# Side-chain changes in a minibinder against a Gins51 protein

The target was the Gins51 C-terminal domain-containing protein from the DPANN group.

Target sequence, possibly a single domain: MAELITYETLFEILQKEKSRKELQKLENNFHKNFLKYLEEKTSILTSQKSKDSIFSSEVQRTEKQVENIRRIIKDLYERRERKIVEASLFSIRSPKNSTHLESAMLEEELNLFNGLKESLGNSRESILINLLNGKLPEMKAKALKSKINKNNNILIKVISPVPKFVGTDNFVYGPFEKEDITSLPIKVSQILINKKRAEELEIK

Starting binder sequence: GSSLLEKISDEEFIRRLRELGKEIIEAARAGKVRIAPNSPNFLVVLGRYPATKKSVEAAEEISKELEEVRKAQ

Folding the sequences together gives this model.
């Protein structure tokens, strides 16, 4: 049976998250159901404002309720976020003892958890492990590349004019003039290079 | 070419990175090339090579100078 979100059930979910140390399991569709609930309440408020004065006690009560719903979801998110950060740290420090931590996470939260683990693991390797081996810390090529550009843009010089066009990624590029220096995604750049409209600038 | 670059020291790589940056900046100041409005970031050159903290810093310095030259054009 799908669990219906009401003000009371949302408040109970928050109170459970506040009172317990472990991340509490939520229904898989929690975010979708919350959004539906918030939309219903917002729609009621809009209808009330169109029929009543914005100063009516009914409109003011509904506004207060919507405000409270927004505060609850923010508080719930931040409390769960903290627990997910802690779980990521524990998982990196004690991998064998951490296989159960994911069971209470929503899909979006699992993505956050895994991303945090990757960043923490990379830093642990580049800083702690290097220090333990008598080496200075260094940045990993992958971590540096995500800081630099995950999409692997390359630097090119335009050797003949290029009119405005839409790339395969649906972004608009150009126009470019002869002798323009620019950076474009590798796929887009390669098209221009193959057509002899540009050349890559690389270290020699 | 690129396999040869993979075997050079970090110091030599950074020297060549700075040389490329200098060539572009000098050409731009001489009016021989134009820095496009949406491409101030020399860090993209590092996407093809192993990057270190020193090479990232060098590329950031070059990018800042390129942006200054672009604004002057």
């Amino acid at each position: 049976m799908a669990e219906l979100i009401t003000y009371e059930t949302l408040f109970e979910i928050l109170q459970k998250e506040k009172s317990r140390k472990e991340l509490q399991k939520l229904e898989n569709n929690f975010h979708k159901n919350f959004l539906k609930y918030l939309e219903e309440k917002t729609s009621i408020l809009t209808s009330q404002k169109s029929k009543d004065s914005i100063f009516s006690s009914e409109v003011q009560r509904t506004e207060k309720q919507v405000e409270n719903i927004r505060r609850i979801i923010k508080d719930l998110y931040e409390r769960r976020e903290r627990k997910i950060v802690e779980a990521s740290l524990f998982s990196i420090r004690s991998p064998k003892n951490s296989t159960h931590l994911e069971s209470a996470m929503l899909e979006e939260e699992l993505n956050l958890f895994n991303g945090l683990k990757e960043s923490l693991g990379n830093s642990r390797e580049s800083i702690l492990i290097n220090l333990l081996n008598g080496k200075l810390p260094e940045m990993k090529a992958k971590a540096l590349k995500s800081k630099i550009n995950k999409n692997n843009n390359i630097l090119i010089k335009v050797i003949s004019p290029v009119p405005k066009f839409v790339g395969t990624d649906n972004f608009v590029y150009g126009p470019f003039e002869k002798e323009d220096i620019t950076s474009l995604p590798i796929k887009v750049s390669q098209i221009l290079i193959n057509k002899k409209r540009a050349e890559e600038l690389e270290i020699k | 070419g690129s396999s040869l670059l993979e075997k050079i020291s970090d110091e030599e790589f950074i020297r060549r990175l700075r040389e490329l940056g200098k060539e572009i900046i000098e050409a731009a100041r001489a009016g021989k090339v134009r820095i496009a409005p949406n491409s101030p970031n020399f860090l993209v050159v590092l996407g093809r090579y192993p990057a270190t903290k020193k090479s990232v810093e060098a590329a950031e310095e070059i990018s800042k100078e390129l942006e200054e030259v672009r604004k002057a054009q």

All structures, and every gain or loss in binding, were computed predictions that no experiment checked.

## Mutant 1

The starting binder, the first reference, received Ala36→Leu, Ala51→Val and Lys53→Leu. Loop residue Ala36 lay against target Thr182 and shared a backbone hydrogen bond with target Ile181 (all residues numbered above 100 are the target's). Ala51 grazed Leu144 and Ile148, while Lys53, in helix 4, had no lasting contact.

The mutant ranked better and became the reference. Leu36 kept the backbone bond and packed against Phe176, Asp180, Ile181 and Thr182. Val51 met Lys145 and Leu53 reached Leu136. The added nonpolar contact probably outweighed a lost salt bridge between binder Glu60 and target Lys147.

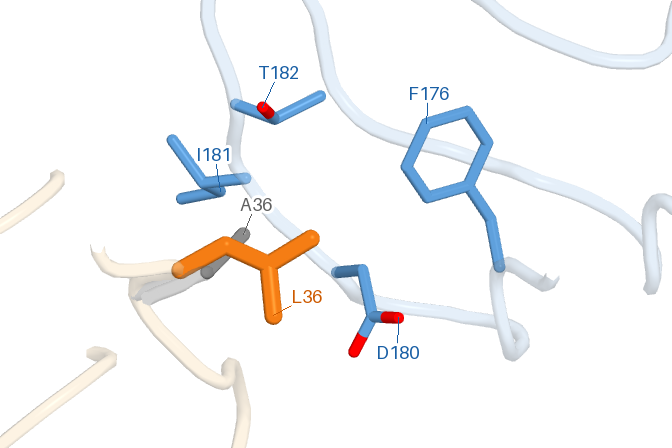
Ala36→Leu, with the old side chain gray, the new one orange, and target Phe176, Asp180, Ile181 and Thr182 blue. Only one of the repeated predictions is pictured each time, with dashes for its possible hydrogen bonds; only those that persist from model to model count as bonds in the text.

## Mutant 2

Ile24→Leu in helix 2 accompanied two loop changes, Val33→Arg and Asn41→Thr. Ile24 had rested on target Leu201 and Val33 on Glu179 and Ile181, while Asn41 only brushed Ile148.

The calculation strongly disfavored this mutant. Leu24 still met Leu201. Arg33 formed a salt bridge with Glu179 but sat near Lys157, whose like charge may have cancelled the benefit. Binder Leu20, Leu43 and Val44 also lost contacts.

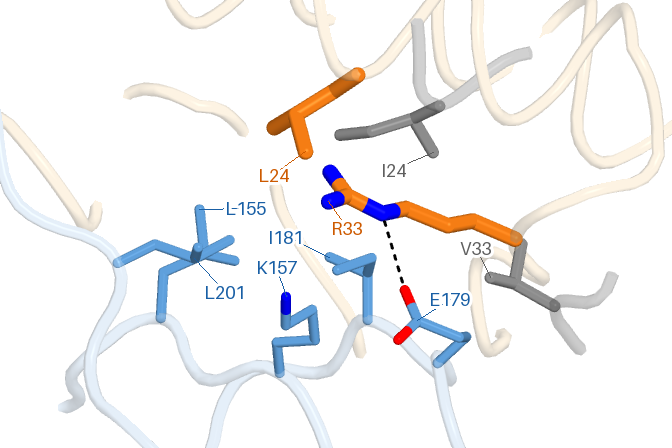
Val33→Arg and Ile24→Leu with target Lys157, Glu179, Ile181 and Leu201.

## Mutant 3

Arg16→Leu, Arg34→Ile and Arg48→Tyr replaced three arginines. In helix 2, Arg16 had touched target Ile203 and hydrogen-bonded to the Lys204 backbone. Loop residues Arg34 and Arg48 had formed salt bridges with Asp180 and Glu200, respectively.

The result was expected to be a far weaker binder, and it could not be placed reliably on the target. Removing the partners of two acidic residues was a plausible cause.

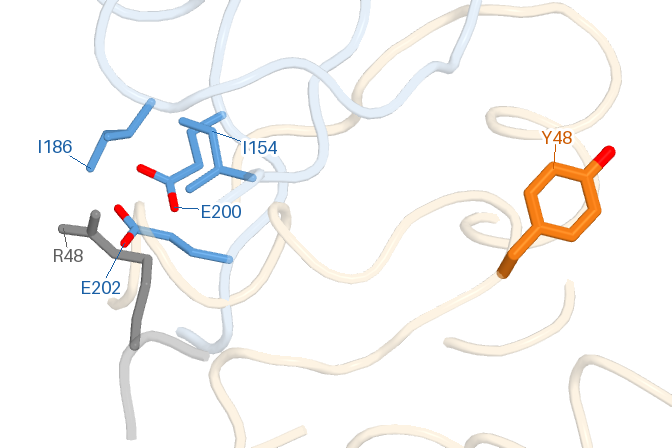
Arg48→Tyr, overlaid on the reference pose, near target Glu200 and Glu202.

## Mutant 4

This mutant combined Leu20→Arg and Glu23→Gln in helix 2 with Arg34→His and Ile35→Thr in the following loop. Leu20 had leaned on target Glu202, Glu23 had no stable partner, and Ile35 skimmed Ile181. Besides its salt bridge, Arg34 had made backbone bonds with Glu179 and Ile181.

It ranked far worse, and the binder shifted. Arg20 bonded to the Glu202 backbone, His34 to Asp180 and Thr35 to the Ser183 backbone, but Leu36 left Phe176 and Asp180. The loop seemed to have slipped along the target strand, giving up packing and a salt bridge.

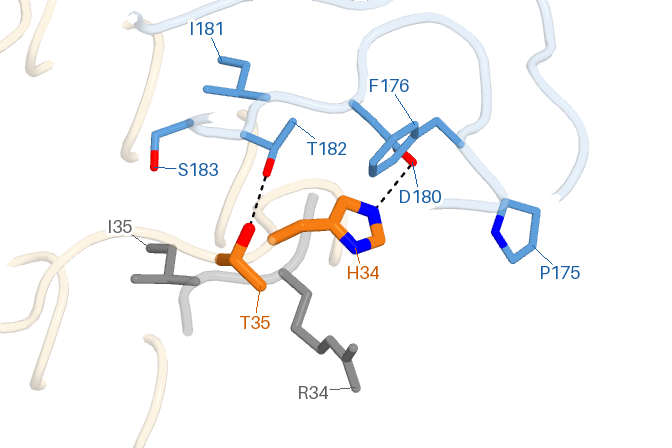
Arg34→His and Ile35→Thr with target Phe176, Asp180, Ile181 and Ser183, the reference overlaid on the mutant's pose.

## Mutant 5

Phe13→Tyr, Leu36→Tyr and Phe42→Tyr each introduced a tyrosine. Phe13, in helix 2, had contacted target Ile203, and Phe42, in helix 3, Leu155. Leu36 had covered the patch around Phe176.

Together the changes were predicted to be severely damaging. Tyr13 kept Ile203 and Tyr36 hydrogen-bonded to the backbone of Gly174 and Pro175, but the binder moved and Tyr42 lost Leu155. The bulkier, more polar side chains may have fitted these nonpolar sites poorly.

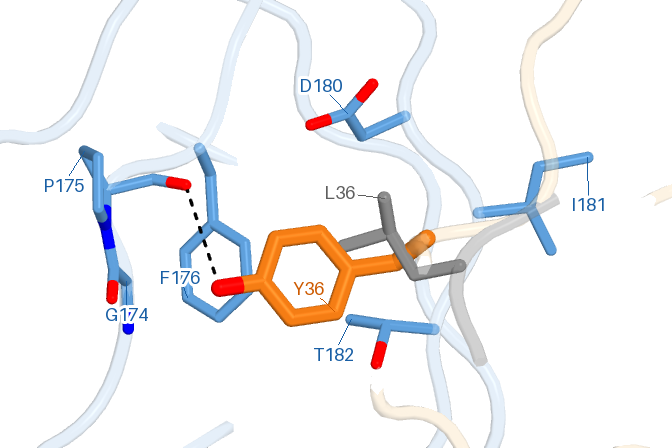
Leu36→Tyr with target Gly174, Pro175, Phe176, Asp180 and Thr182.

## Mutant 6

Phe13→Arg, Leu20→His and Val51→Tyr altered side chains that had rested on target Ile203, Glu202 and Lys145, respectively.

The mutant ranked worse than the reference. His20 lay along Leu201 through Ile203, and Tyr51 found Leu144 and Ile148. Arg13, however, held nothing steadily, and binder Arg16 and Ile24 lost packing. A looser hold by helix 2 on the target's tail was a possible explanation.

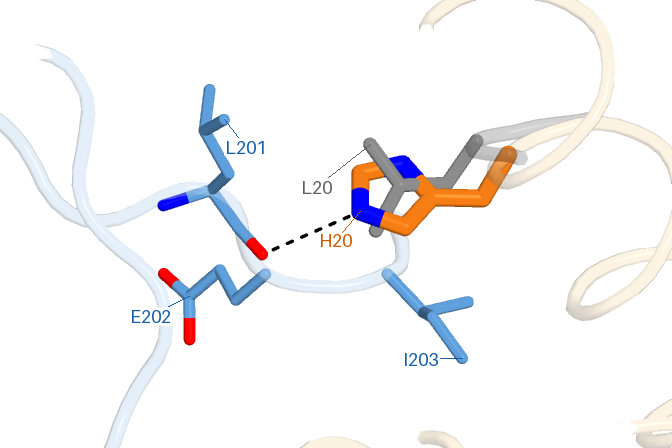
Leu20→His with target Leu201, Glu202 and Ile203.

## Mutant 7

Leu20→Ile came with Leu43→Phe and Leu46→Gly in helix 3. Leu20 had contacted target Glu202 and Leu43 had contacted Ile148, whereas Leu46 scarcely reached Lys145.

The calculation heavily disfavored the set and gave no dependable bound structure. Glycine and β-branched isoleucine both suit helices less well than leucine, so the binder's own fold may have suffered.

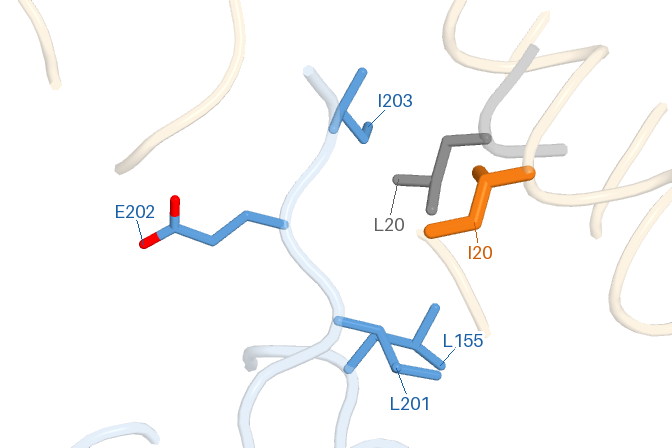
Leu20→Ile with target Leu155, Leu201, Glu202 and Ile203.

## Mutant 8

The changes were Val45→Ile, Gly47→Ser, Val51→Ala and Ser63→Gln. In helix 3, Val45 had sat against target Leu155 and Ile203, and the Gly47 backbone had bonded to Lys145. Val51 had also touched Lys145, while Ser63, in helix 4, had no regular partner.

This mutant was expected to be a weaker binder. Ile45 kept its neighbors and Ser47 added a hydrogen bond to Asn149. Yet Ala51 only grazed the target, and binder Leu36 and Arg48 lost some packing, which perhaps cost more than the new bond returned.

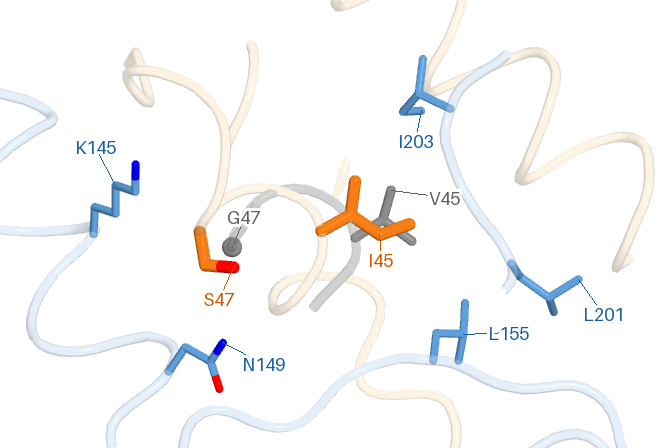
Val45→Ile and Gly47→Ser with target Lys145, Asn149, Leu155 and Ile203.

## Mutant 9

Lys32→Arg and Arg34→Lys exchanged basic residues in the loop, and Leu46→Asp put an acid in helix 3. Lys32 and Leu46 had lightly touched target Glu179 and Lys145, respectively, while Arg34 had paired with Asp180.

The mutant ranked far worse, with no trustworthy placement on the target. Lysine may not have reproduced arginine's reach and bonding geometry, or aspartate may have destabilized the helix.

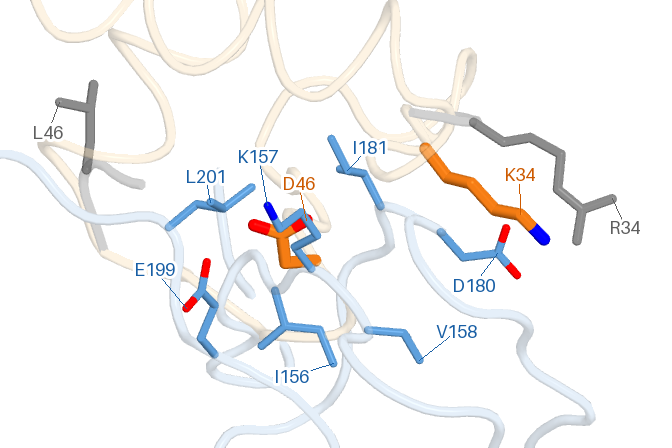
Arg34→Lys and Leu46→Asp, overlaid on the reference pose, with target Lys157, Asp180, Ile181 and Leu201.

## Mutant 10

Leu20→Phe, Arg34→Gln and Leu43→Met replaced the binder's partners for target Glu202, Asp180 and Ile148, respectively.

The combination was predicted to be highly damaging. Its binding geometry was too uncertain for contacts to be read. Neutral glutamine could not have kept the Asp180 salt bridge, although either of the other changes might also have contributed.

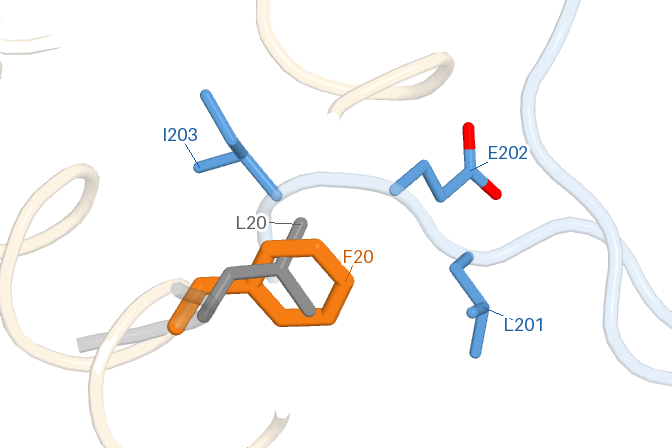
Leu20→Phe, overlaid on the reference pose, with target Leu201, Glu202 and Ile203.

## Mutant 11

Lys7→Asn in a loop and Glu19→Arg in helix 2 were combined with Gly47→Ser. Of the old residues, only Gly47 had engaged the target consistently, through its backbone bond to Lys145.

The calculation favored this mutant, making it the new reference. Arg19 hydrogen-bonded to the Lys204 backbone, and binder Leu5 settled against Ile203. Ser47 kept the Lys145 bond, and Asn7 had no lasting contact. The gain may therefore have come from a better hold on the target's tail.

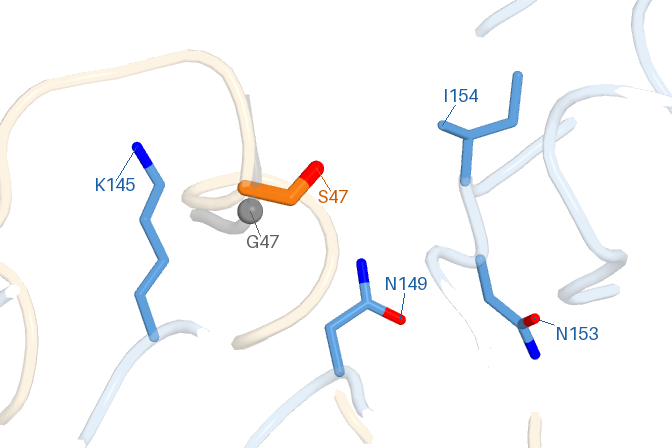
Gly47→Ser with target Lys145, Asn149, Asn153 and Ile154.

## Mutant 12

The loop changes Ser39→Gly, Pro40→Leu and Arg48→Lys joined Arg70→Tyr in helix 4. Ser39 had touched target Ile181 and Thr182 and bonded to the Ile181 backbone, and Arg48 had paired with Glu200. Pro40 and Arg70 had no firm contacts.

This mutant ranked better, and all four changes were carried forward. Lys48 formed salt bridges with both Glu200 and Glu202. Gly39 merely skimmed the target, and Leu40 and Tyr70 did not engage it, but binder Asn38 gained backbone bonding to Ser183 and Ile35 closed onto Ile181. Adding glycine and removing proline possibly freed the loop to follow the target strand.

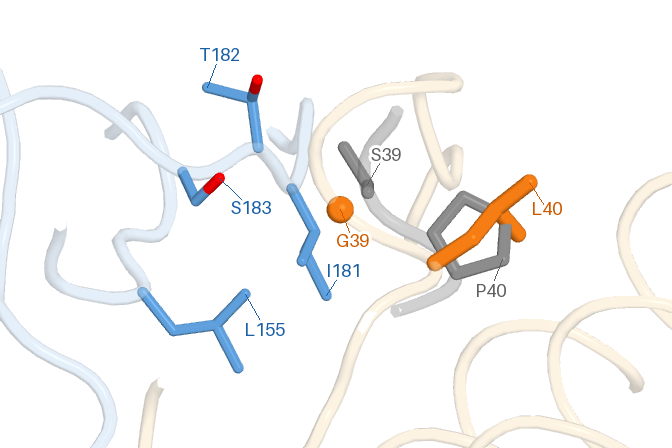
Ser39→Gly and Pro40→Leu with target Leu155, Ile181, Thr182 and Ser183.

## Mutant 13

Ile35→Arg, Asn38→Leu and Tyr49→Gln all fell in loops. Ile35 had lain against target Ile181, and Asn38 had bonded to Ser183. Tyr49 had touched Ile203 while its backbone bonded to Lys145.

A much weaker binder was expected from these changes. In a displaced pose, Arg35 met Tyr173, while Leu38 and Gln49 lost hold of the target. New salt bridges to Lys157 and Glu177 apparently could not replace the lost strand pairing and packing.

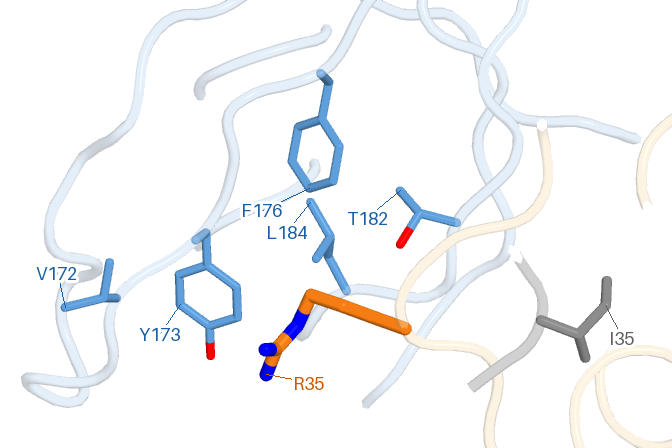
Ile35→Arg with target Val172, Tyr173 and Phe176, the reference overlaid on the mutant's pose.

## Mutant 14

Leu17→Ile, Leu43→Tyr and Glu60→Gly lay in helices 2, 3 and 4. Leu17 had contacted target Ile203 and Leu43 had contacted Ile148, while Glu60 no longer had a steady partner.

The changes were predicted to be tolerated, ranking about level with the reference, and were not kept. Ile17 and Tyr43 met the same residues as their predecessors, suggesting that both sites had room for another shape.

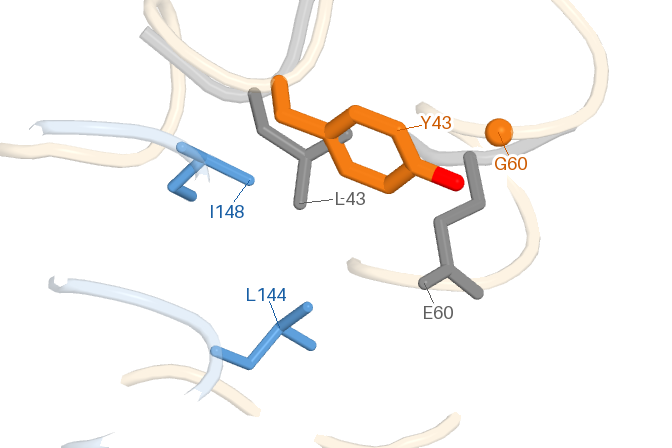
Leu43→Tyr and Glu60→Gly with target Leu144 and Ile148.

## Mutant 15

Arg34→Phe, Ile35→Leu, Leu36→Phe and Asn38→Val rewrote the loop running beside target Glu179 through Ser183. The old residues had supplied backbone bonds, the Asp180 salt bridge and packing against Phe176 and Ile181.

The mutant was strongly disfavored by the calculation, and no convincing complex emerged. Losing the charge while crowding two rings beside the strand probably disrupted the pairing.

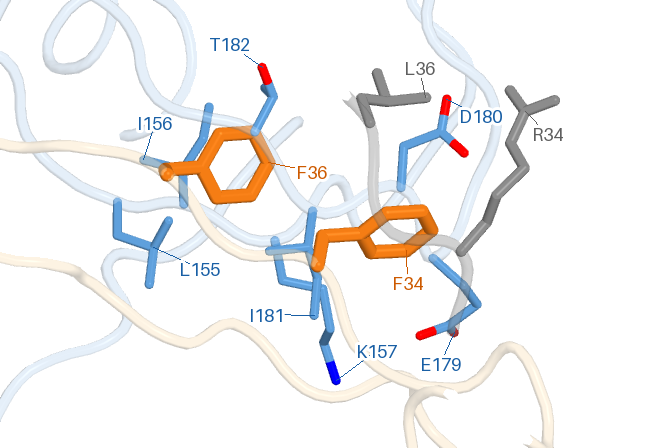
Leu36→Phe and Arg34→Phe, overlaid on the reference pose, with target Glu179, Asp180, Ile181 and Thr182.

## Mutant 16

Phe13→Met, Leu17→Trp and Ile24→Leu in helix 2 were made with Leu46→Tyr. Phe13 and Leu17 had both rested on target Ile203 and Ile24 on Leu201, while Leu46 had brushed Lys145.

The mutant ranked far worse. Trp17 kept Ile203 and Leu24 added Ile181, but Met13 hardly reached Ile203, binder Val45 lost it, and Tyr46 had no stable contact. The nonpolar cluster around Ile203 had probably been distorted.

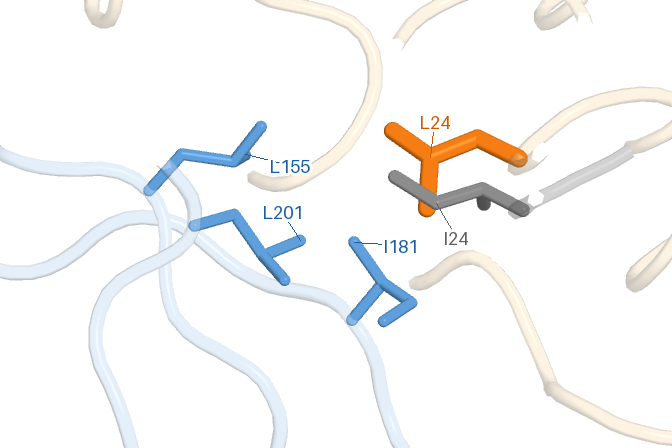
Ile24→Leu with target Leu155, Ile181 and Leu201.

## What the predictions favored

Mutant 12 was the best design and ranked far better than the start. It carried Lys7→Asn, Glu19→Arg, Ala36→Leu, Ser39→Gly, Pro40→Leu, Gly47→Ser, Arg48→Lys, Ala51→Val, Lys53→Leu and Arg70→Tyr.

Final binder sequence: GSSLLENISDEEFIRRLRRLGKEIIEAARAGKVRILPNGLNFLVVLSKYPVTLKSVEAAEEISKELEEVYKAQ

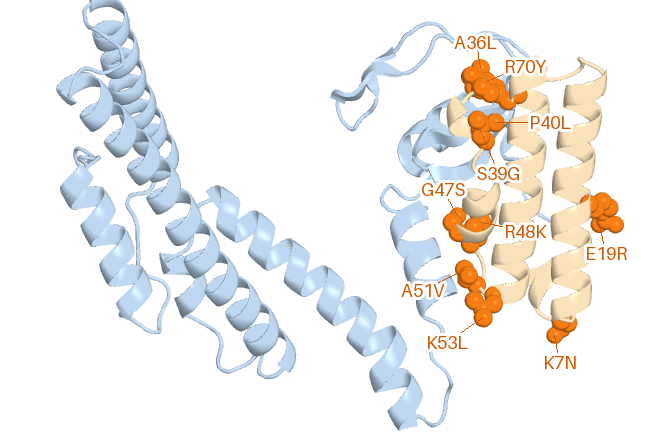
The final complex, with the target pale blue, the binder pale orange and side chains that differ from the start as orange spheres.

Changes always came in groups, so preferences at single positions remained inferences. The predictions favored a binder loop paired through its backbone with target Glu179 through Ser183. It did best with Arg34 opposite Asp180, aliphatic side chains at 33, 35 and 36, and Asn38 followed by a flexible glycine.

They also favored nonpolar cover for the target's Ile203 (binder Leu5, Phe13, Leu17, Leu20, Val45 and Tyr49), Leu201 (Ile24) and Leu155 (Phe42, Val44 and Val45). Against the target helix, valine suited position 51, and either leucine or tyrosine suited 43. Lysine at 48 complemented target Glu200 and Glu202.

The calculation disfavored every mutant that replaced binder Arg34, even with lysine, put an aromatic ring at 36, or altered Phe13, Leu20, Ile24, Ile35, Asn38 or the lightly engaged Leu46. New hydrogen bonds and salt bridges generally did not rescue a design that displaced the loop or loosened the packing on the target's tail.